Student: What chemical problem does this site pose? The target is a bacterial PD-(D/E)XK endonuclease-like domain-containing protein, and the binder is a 91-residue minibinder.

Target: MNNSDDILPGYARVTEVLQPYTSFDGIDPAVLAKAADRGTRVHKYCELYTQNLLIEKVEDDCRPYVESFVQWFDTMVEEVWVSEMRLSCSKYLITGKLDMVATIKGDKTETLIDLKTPQQASLSWQLQTAAYRYLMRASQGIEISRRICLLLDREGKLPKIVEYTHHEADERLFLGAVELFHFFK

Starting design: DEKKLKRAIKFFKFQFKQLINLLKQIANGDEKSPFLYRPKNMLKKVDRSERAFERLDKFLDENGIDDPDLKFEIRQSIKILRRIKRYLESR

A model of the two together, with the target as the first chain:
Amino acid sequence: MNNSDDILPGYARVTEVLQPYTSFDGIDPAVLAKAADRGTRVHKYCELYTQNLLIEKVEDDCRPYVESFVQWFDTMVEEVWVSEMRLSCSKYLITGKLDMVATIKGDKTETLIDLKTPQQASLSWQLQTAAYRYLMRASQGIEISRRICLLLDREGKLPKIVEYTHHEADERLFLGAVELFHFFK
Amino acid sequence: DEKKLKRAIKFFKFQFKQLINLLKQIANGDEKSPFLYRPKNMLKKVDRSERAFERLDKFLDENGIDDPDLKFEIRQSIKILRRIKRYLESR
């Protein structure tokens, strides 16, 4: 089990592969940096809550996003099967860290869930979640039937859900991006 | 098959780690973070953990996985969670 931050030689991270296709046009770099930092801290608080680990203090700028997550998680998640799992594939030399796989209320199957703090969906999220679905199958032998991004609310309201259903097409697009990434590297 | 057993063991280890973390939260009370560890949230965490172990127990049966030690550990975890639930509900 590889749960460390160790860098695998020659492997590309899912987010590195997708970085060229993520647009931040028109956004002040300082504003973007602050939002990215807050998103990282929110993600960590949500991880700790999911894993029943101690959270002593939630910073004020993060609190509404964490409230949004906790409200949804406590209401909708029936079982958690995976939290913060590092997945790797030697065939394509890729690695990624999956946020959560869980059973959601009313569902019979497990759902892959990725947490997001931007209020608008990015097209790269579609391929990012497909990458994690591929990695679950390739490395763990587990077929994921649902993929969602959970858009946490900056005012603490329930998150918005973006669901992606074109699993095979999205995986093919992501793997194509992986091949291009390694080709030009 | 043996791949299904390996998966079951991996999921058990994850669920058991979450159970240990939850016991520590309950033992320490909610004094450290009353925003996140309210009694109603603790009961939901106990319910969630119990369902996960019950699903894992059924997974072993449905897939014909014959591992008495693993089966025993799953059932003991469920017993612990049911006792904790009764304790929390009595408060």
């Amino acid at each position: 089990m590889n749960n460390s931050d160790d860098i695998l030689p020659g492997y590309a991270r899912v987010t590195e592969v997708l970085q060229p296709y993520t647009s931040f046009d028109g956004i002040d770099p300082a504003v973007l940096a602050k939002a990215a930092d807050r998103g990282t801290r929110v993600h960590k608080y949500c991880e700790l809550y999911t894993q029943n680990l101690l959270i002593e203090k939630v910073e004020d700028d993060c609190r509404p996003y964490v409230e949004s997550f906790v409200q949804w998680f406590d209401t909708m998640v029936e079982e958690v099967w995976v939290s913060e799992m590092r997945l790797s594939c030697s065939k394509y030399l890729i690695t990624g860290k999956l946020d959560m796989v869980a059973t959601i209320k009313g569902d019979k199957t497990e759902t892959l869930i990725d947490l997001k703090t931007p209020q608008q969906a990015s097209l790269s999220w579609q391929l990012q979640t497909a990458a994690y679905r591929y990695l679950m199958r390739a490395s763990q032998g587990i077929e994921i039937s649902r993929r969602i991004c959970l858009l946490l609310d900056r005012e603490g309201k329930l998150p918005k859900i973006v669901e992606y259903t074109h699993h095979e097409a999205d995986e093919r697009l992501f793997l194509g991006a992986v091949e291009l990434f390694h080709f030009f590297k | 098959d043996e791949k299904k057993l390996k998966r079951a063991i991996k999921f058990f280890k994850f669920q058991f780690k979450q159970l240990i973390n939850l016991l520590k939260q309950i033992a320490n009370g909610d004094e450290k973070s009353p925003f996140l560890y309210r009694p109603k949230n603790m009961l939901k965490k106990v319910d969630r953990s119990e369902r996960a172990f019950e699903r894992l127990d059924k997974f072993l049966d449905e897939n014909g996985i014959d591992d008495p030690d693993l089966k025993f550990e799953i059932r003991q975890s469920i017993k612990i969670l049911r006792r904790i639930k009764r304790y929390l509900e009595s408060r």

Tutor: The site mixes greasy side chains, acidic groups and exposed backbone, so a binder must cover nonpolar surface while satisfying the polar atoms beside it. All structures and outcomes here are computed, and none is an assay result.

Student: The first trial puts asparagine in place of the binder's Lys10, which hydrogen-bonds to the target's Gln140. What happens?

Tutor: The variant is expected to be a much weaker binder, so the start remains the working design. No reliable placement emerges. Asparagine's shorter reach or poor fit in helices may be responsible.

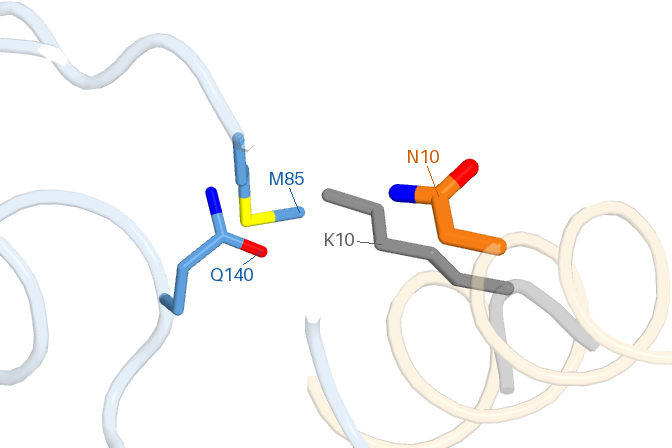
Asparagine in place of binder Lys10 near target Met85 and Gln140, with the old side chain gray, the new one orange and target residues blue. Dashes in these pictures mark polar contacts in a single prediction; only those that persist from model to model count as bonds in the text.

Student: What about isoleucine in place of Gln25 and arginine in place of Tyr37? Gln25 touches target Asn52 and bonds to its backbone; Tyr37 touches target Leu54 and bonds to Ile55's backbone.

Tutor: A stronger binder is expected, and both substitutions enter the working design. Ile25 still rests against Asn52, while Arg37 has no lasting contact. Losing hydrogen bonds hardly explains a gain, and neither substitution can be credited separately.

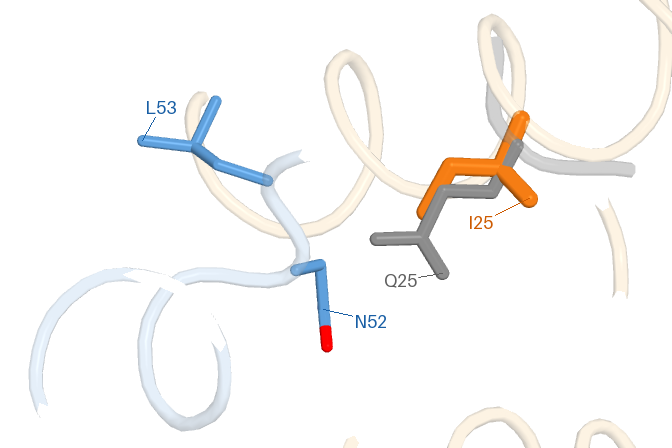
Isoleucine in place of binder Gln25, with target Asn52 and Leu53.

Student: Next come phenylalanine in place of Gln15, tyrosine in place of Phe35 and lysine in place of Arg55. On the target, Gln15 bonds to Val80's backbone, Phe35 touches Ile55 and Val58, and Arg55 pairs with Glu79 and Glu110. Gln15 and Arg55 also touch Trp81.

Tutor: This is expected to be a much weaker binder, with no trustworthy pose. Phenylalanine cannot make Gln15's hydrogen bond, but any of the three could be responsible.

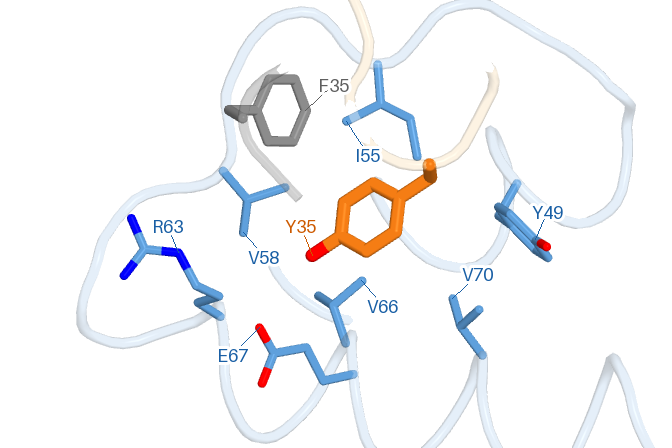
Tyrosine in place of binder Phe35, laid onto the earlier pose, near target Tyr49, Ile55, Val58 and Val70.

Student: And threonine in place of Arg7, which touches target Ile142 and bonds to Gly141's backbone?

Tutor: That gives what is expected to be a stronger binder, and Thr7 is kept. It touches target Gln140 and Ile142 and bonds to Gln140's side chain and backbone. Binder Lys3 now reaches target Ala138, though Lys10 loses its bond. The smaller residue probably lets this helix settle against the target's loop.

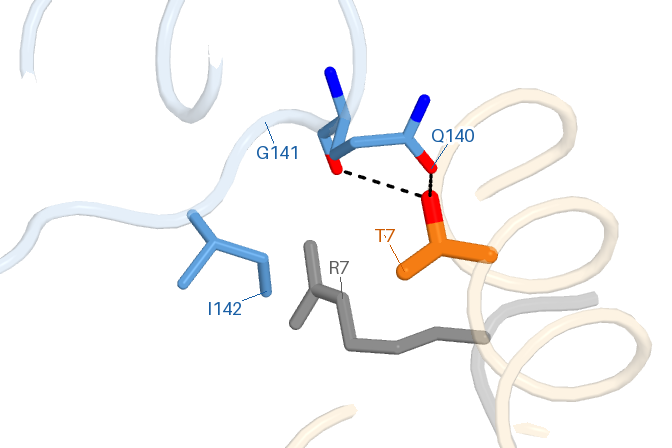
Threonine in place of binder Arg7, with target Gln140, Gly141 and Ile142.

Student: How does methionine in place of Phe14 fare? The ring lies against target Gln51 and the strand from Val80 to Ser83.

Tutor: It is expected to be a weaker binder. Met14 reaches target Val82, Ser83 and Met85 but leaves Gln51, Val80 and Trp81. A broad ring seems to span this surface better than a flexible chain.

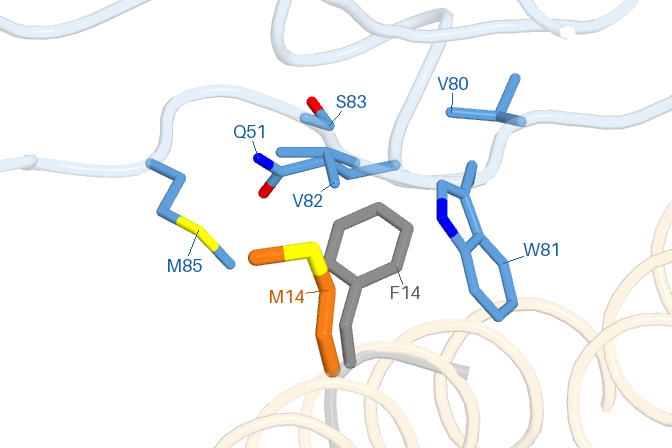
Methionine in place of binder Phe14, with target Gln51, Val80 to Ser83 and Met85.

Student: What about arginine in place of Asp30, a loop residue touching target Leu54?

Tutor: Expect a much weaker binder. Arg30 holds no contact, and binder Phe14, Gln18 and Arg51 each lose an interaction. Reversing the charge may disturb the loop and shift the binder.

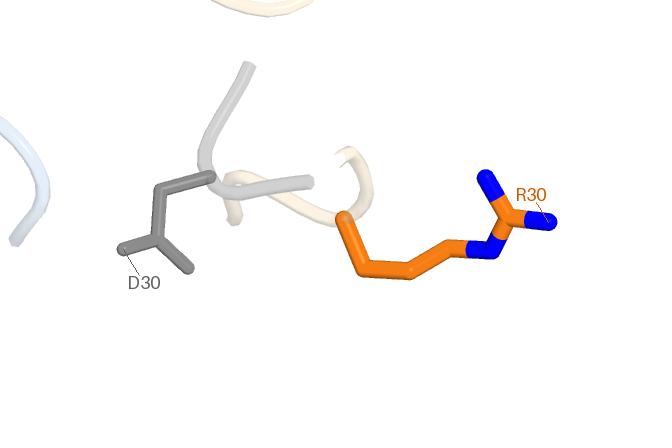
Arginine in place of binder Asp30, with the old binder laid onto the new pose and no target residue close enough to draw.

Student: And glutamine in place of Asn41, which has no regular contact with the target?

Tutor: Predicted binding is about the same, so the working design stands. The longer Gln41 bonds to target Asp74, perhaps gaining little because water serves both groups equally well.

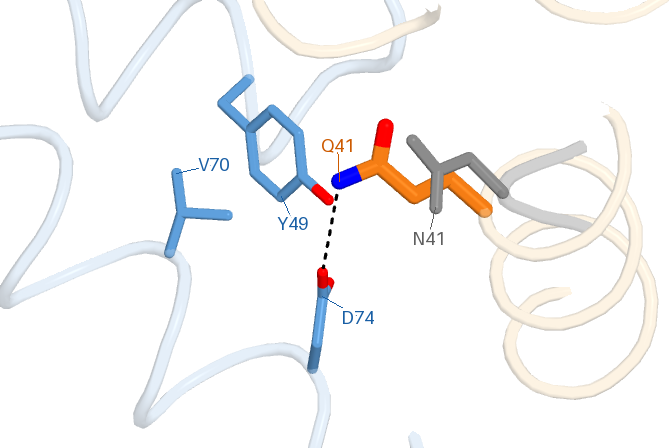
Glutamine in place of binder Asn41, with target Tyr49, Val70 and Asp74.

Student: Now take threonine in place of Phe35, tyrosine in place of Leu36 and methionine in place of Arg55. On the target, Phe35 covers a patch including Tyr49, Ile55, Val58, Val66 and Val70; Leu36 touches Tyr49 and Leu54; Arg55 meets Trp81 and Glu110.

Tutor: The variant is expected to bind about as well, and is not adopted. Thr35 only grazes Ile55 and Val58, Tyr36 touches Tyr49, and Met55 lies against Glu79 and Trp81. The contacts don't explain why so much loss is tolerated.

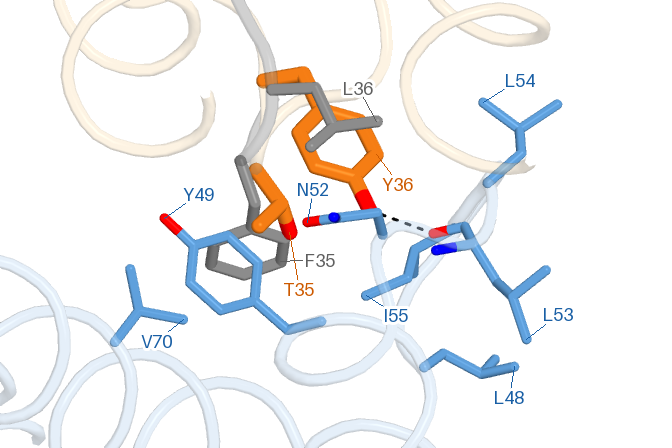
Threonine in place of binder Phe35 and tyrosine in place of Leu36, with target Tyr49, Leu53, Leu54, Ile55 and Val70.

Student: What of tyrosine in place of Leu36, glutamine in place of Asn41 and leucine in place of Lys44? Leu36 touches target Tyr49 and Leu54, Asn41 is free, and Lys44 brushes target Asp74.

Tutor: Together they are expected to make a stronger binder, and all three join the working design. Tyr36 keeps leucine's contacts, adds target Leu53 and bonds to its backbone. Gln41 bonds to Asp74, and Leu44 rests against it. Fuller coverage may help, but no substitution earns individual credit, and Gln41 alone makes little difference.

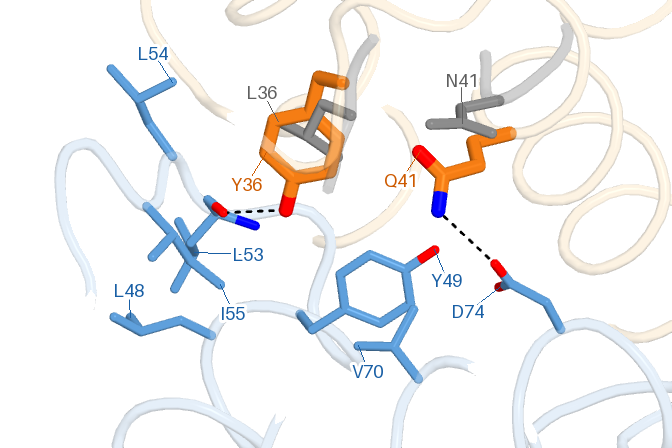
Tyrosine in place of binder Leu36 and glutamine in place of Asn41, with target Tyr49, Leu53, Leu54 and Asp74.

Student: Next are glutamate in place of Lys3 and isoleucine in place of Asn63. Lys3 bonds to target Ala138's backbone and touches Gln140; Asn63 makes no lasting contact.

Tutor: The pair is expected to be a weaker binder. Neither new residue engages the target. Glutamate cannot donate lysine's hydrogen bond, a plausible cause, though this trial doesn't isolate it.

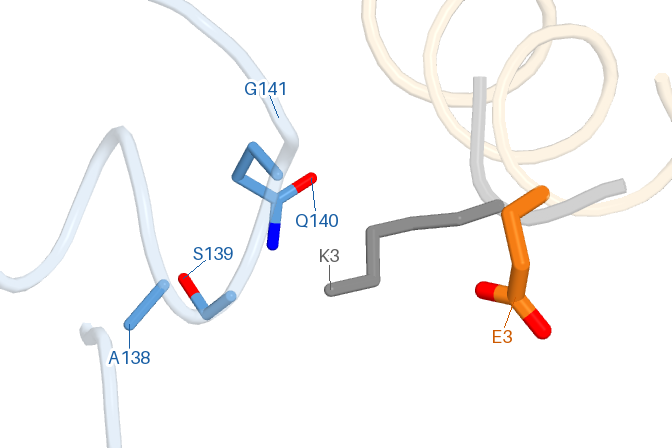
Glutamate in place of binder Lys3, with target Ala138 to Gly141.

Student: And tyrosine in place of Phe11 with lysine in place of Gln15? Phe11 sits against target Trp81, Val82, Met85 and Ile142, while Gln15 bonds to the backbone of Val80 and Trp81.

Tutor: A much weaker binder is expected. Tyr11 bonds to target Glu79 and keeps only Trp81 of its old partners, and Lys15 bonds only to Val80. Binder Lys3 and Thr7 lose their hydrogen bonds too. The hydroxyl may draw the ring from its greasy patch, or lysine may fail to match an amide that both donates and accepts.

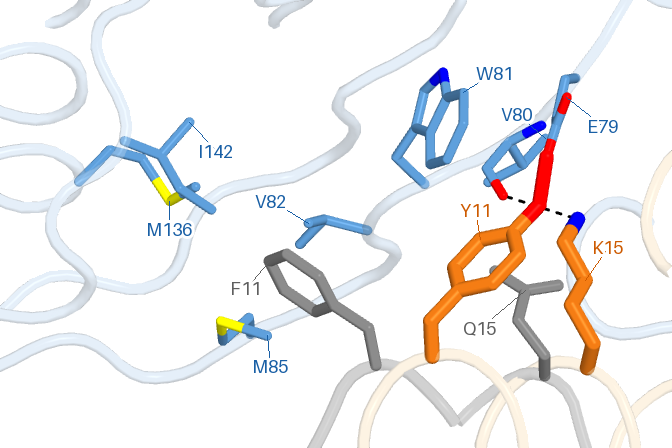
Tyrosine in place of binder Phe11 and lysine in place of Gln15, with target Glu79, Val80, Trp81, Val82, Met85 and Ile142.

Student: Consider glutamate in place of Lys3, methionine in place of Arg55 and arginine in place of Lys71. Lys3 meets target Ala138 and Gln140, Arg55 meets Trp81 and Glu110, and Lys71 has no steady partner.

Tutor: This combination is expected to be a much weaker binder and has no dependable placement. Losing two polar attachments may be too much, though Met55 is tolerated in an earlier combination.

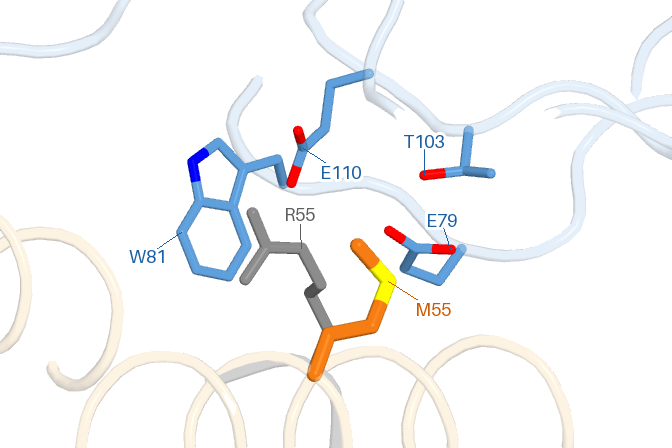
Methionine in place of binder Arg55, laid onto the earlier pose, near target Glu79, Trp81 and Glu110.

Student: What about glutamate in place of Lys3 alone, at that contact with target Ala138 and Gln140?

Tutor: By itself it is expected to give a weaker binder. Glu3 makes no lasting contact, and the distant binder residues Ser33 and Phe35 leave target Ile55. Position 3 apparently benefits from a positive hydrogen-bond donor.

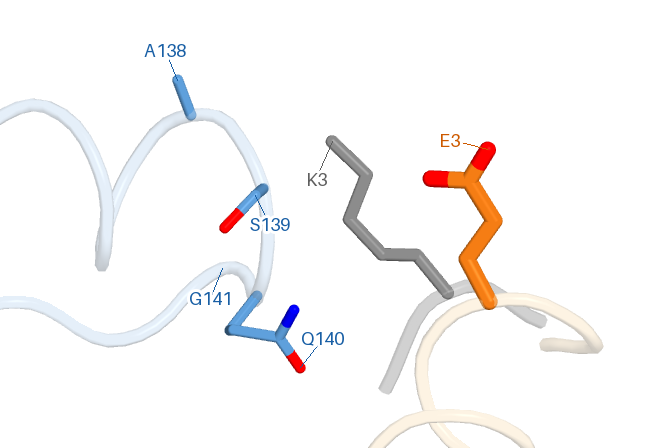
Glutamate alone in place of binder Lys3, with target Ala138 to Gly141.

Student: And leucine in place of Asn28, which has no persistent target contact?

Tutor: The expectation is a weaker binder. Leu28 merely skims target Ile55, while binder Phe11, Leu22 and Ser33 lose interactions. Leucine may unsettle the helix end leading into the loop.

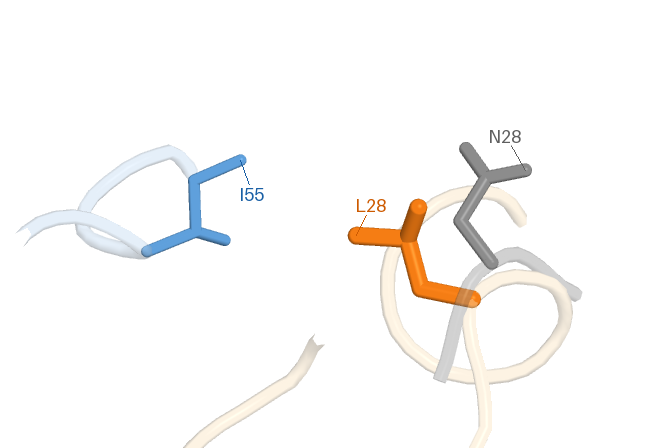
Leucine in place of binder Asn28, with target Ile55.

Student: How about serine in place of Gln18 and threonine in place of Phe35? Gln18 touches target Gln51 and makes a backbone hydrogen bond with Asn52; Phe35 covers the patch around target Ile55.

Tutor: Here a weaker binder is expected. Ser18 keeps the backbone bond but loses Gln51, and Thr35 touches only target Tyr49. Reduced coverage is a likely cause, though Thr35 is tolerated in another combination.

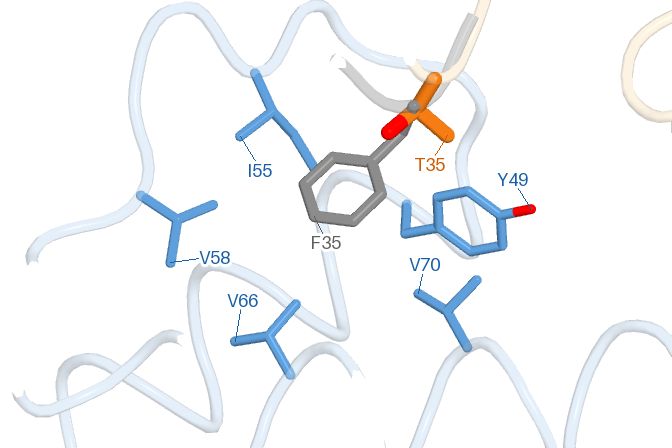
Threonine in place of binder Phe35, with target Tyr49, Ile55, Val58, Val66 and Val70.

Student: What does alanine in place of Ile84 do? That third-helix residue has no regular target contact.

Tutor: It is expected to make a much weaker binder. Ala84 makes no contact either, yet binder Ser33 and Phe35 lose target Ile55. Ile84 may support the binder's own fold.

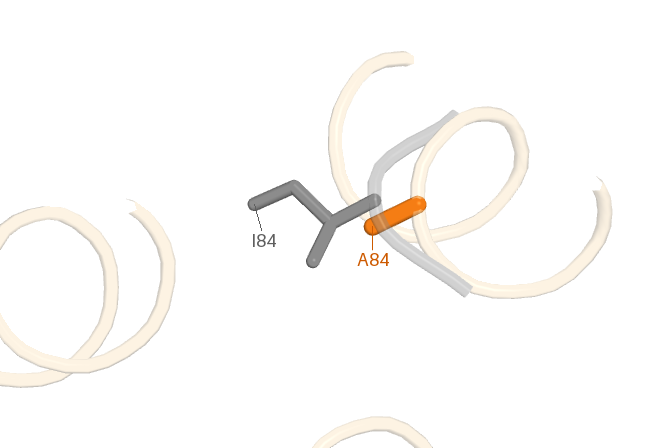
Alanine in place of binder Ile84, with no target residue close enough to draw.

Student: And valine in place of Phe59, which lies against target Trp81 and Ile142?

Tutor: The variant is expected to be a much weaker binder. Val59 reaches neither, and binder Thr7 loses its bonds to target Gln140. Valine is probably too short to fill this space, and it suits helices less well.

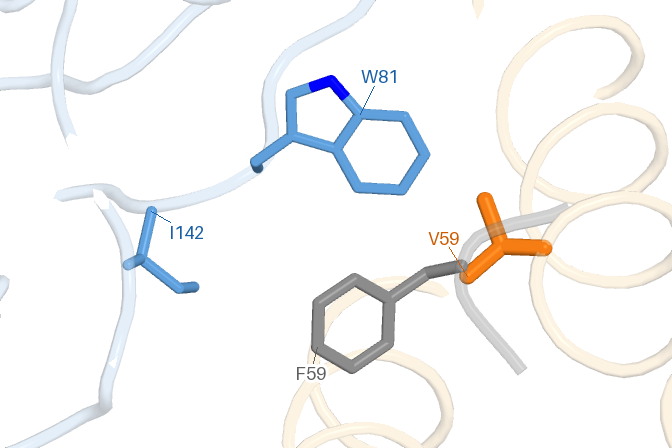
Valine in place of binder Phe59, with target Trp81 and Ile142.

Student: What about asparagine in place of Lys10 with serine in place of Gln18? Lys10 now only grazes target Met85 and Gln140, while Gln18 meets Gln51 and Asn52.

Tutor: A much weaker binder is expected. Asn10 makes the same faint contacts, and Ser18 keeps only the backbone bond. Both Asn10 variants fare badly, whether or not Lys10 has a hydrogen bond to lose, which suggests a cost to the helix itself.

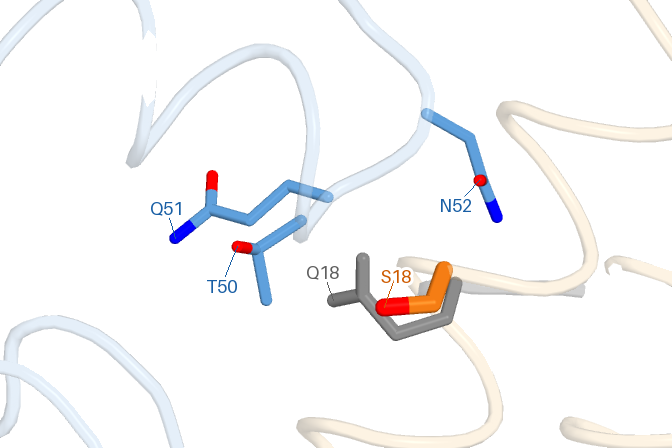
Serine in place of binder Gln18, with target Thr50, Gln51 and Asn52.

Student: Which design comes out best?

Tutor: The working design, carrying Thr7, Ile25, Tyr36, Arg37, Gln41 and Leu44. It is expected to be a much stronger binder than the start, and its interface is confidently predicted.

Final design: DEKKLKTAIKFFKFQFKQLINLLKIIANGDEKSPFYRRPKQMLLKVDRSERAFERLDKFLDENGIDDPDLKFEIRQSIKILRRIKRYLESR

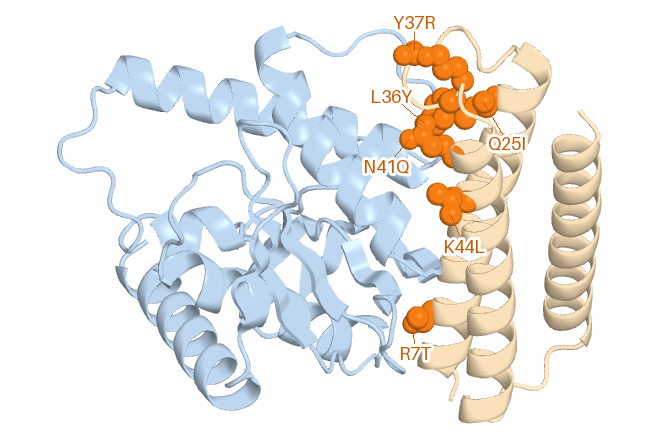
The final complex, with the target pale blue, the binder pale orange and side chains that differ from the start as orange spheres.

Student: So what does this target want from a binder?

Tutor: The predictions favor phenylalanines at binder positions 11, 14 and 59, around target Trp81, Val82 and Ile142, with Gln15 bonding to the strand's backbone. They favor Lys3 and a small, polar Thr7 beside target Ala138 and Gln140. Binder Phe35 and Tyr36 cover the patch around target Tyr49, while Arg48, Arg51 and Arg55 pair with target Asp74, Glu78 and Glu110, although these residues' separate contributions remain uncertain.

The predictions argue against shrinking the rings at binder positions 14 and 59, and against glutamate at 3, asparagine at 10, leucine at 28 or arginine at 30. They also favor keeping Ile84, which seems to support the interface without touching the target.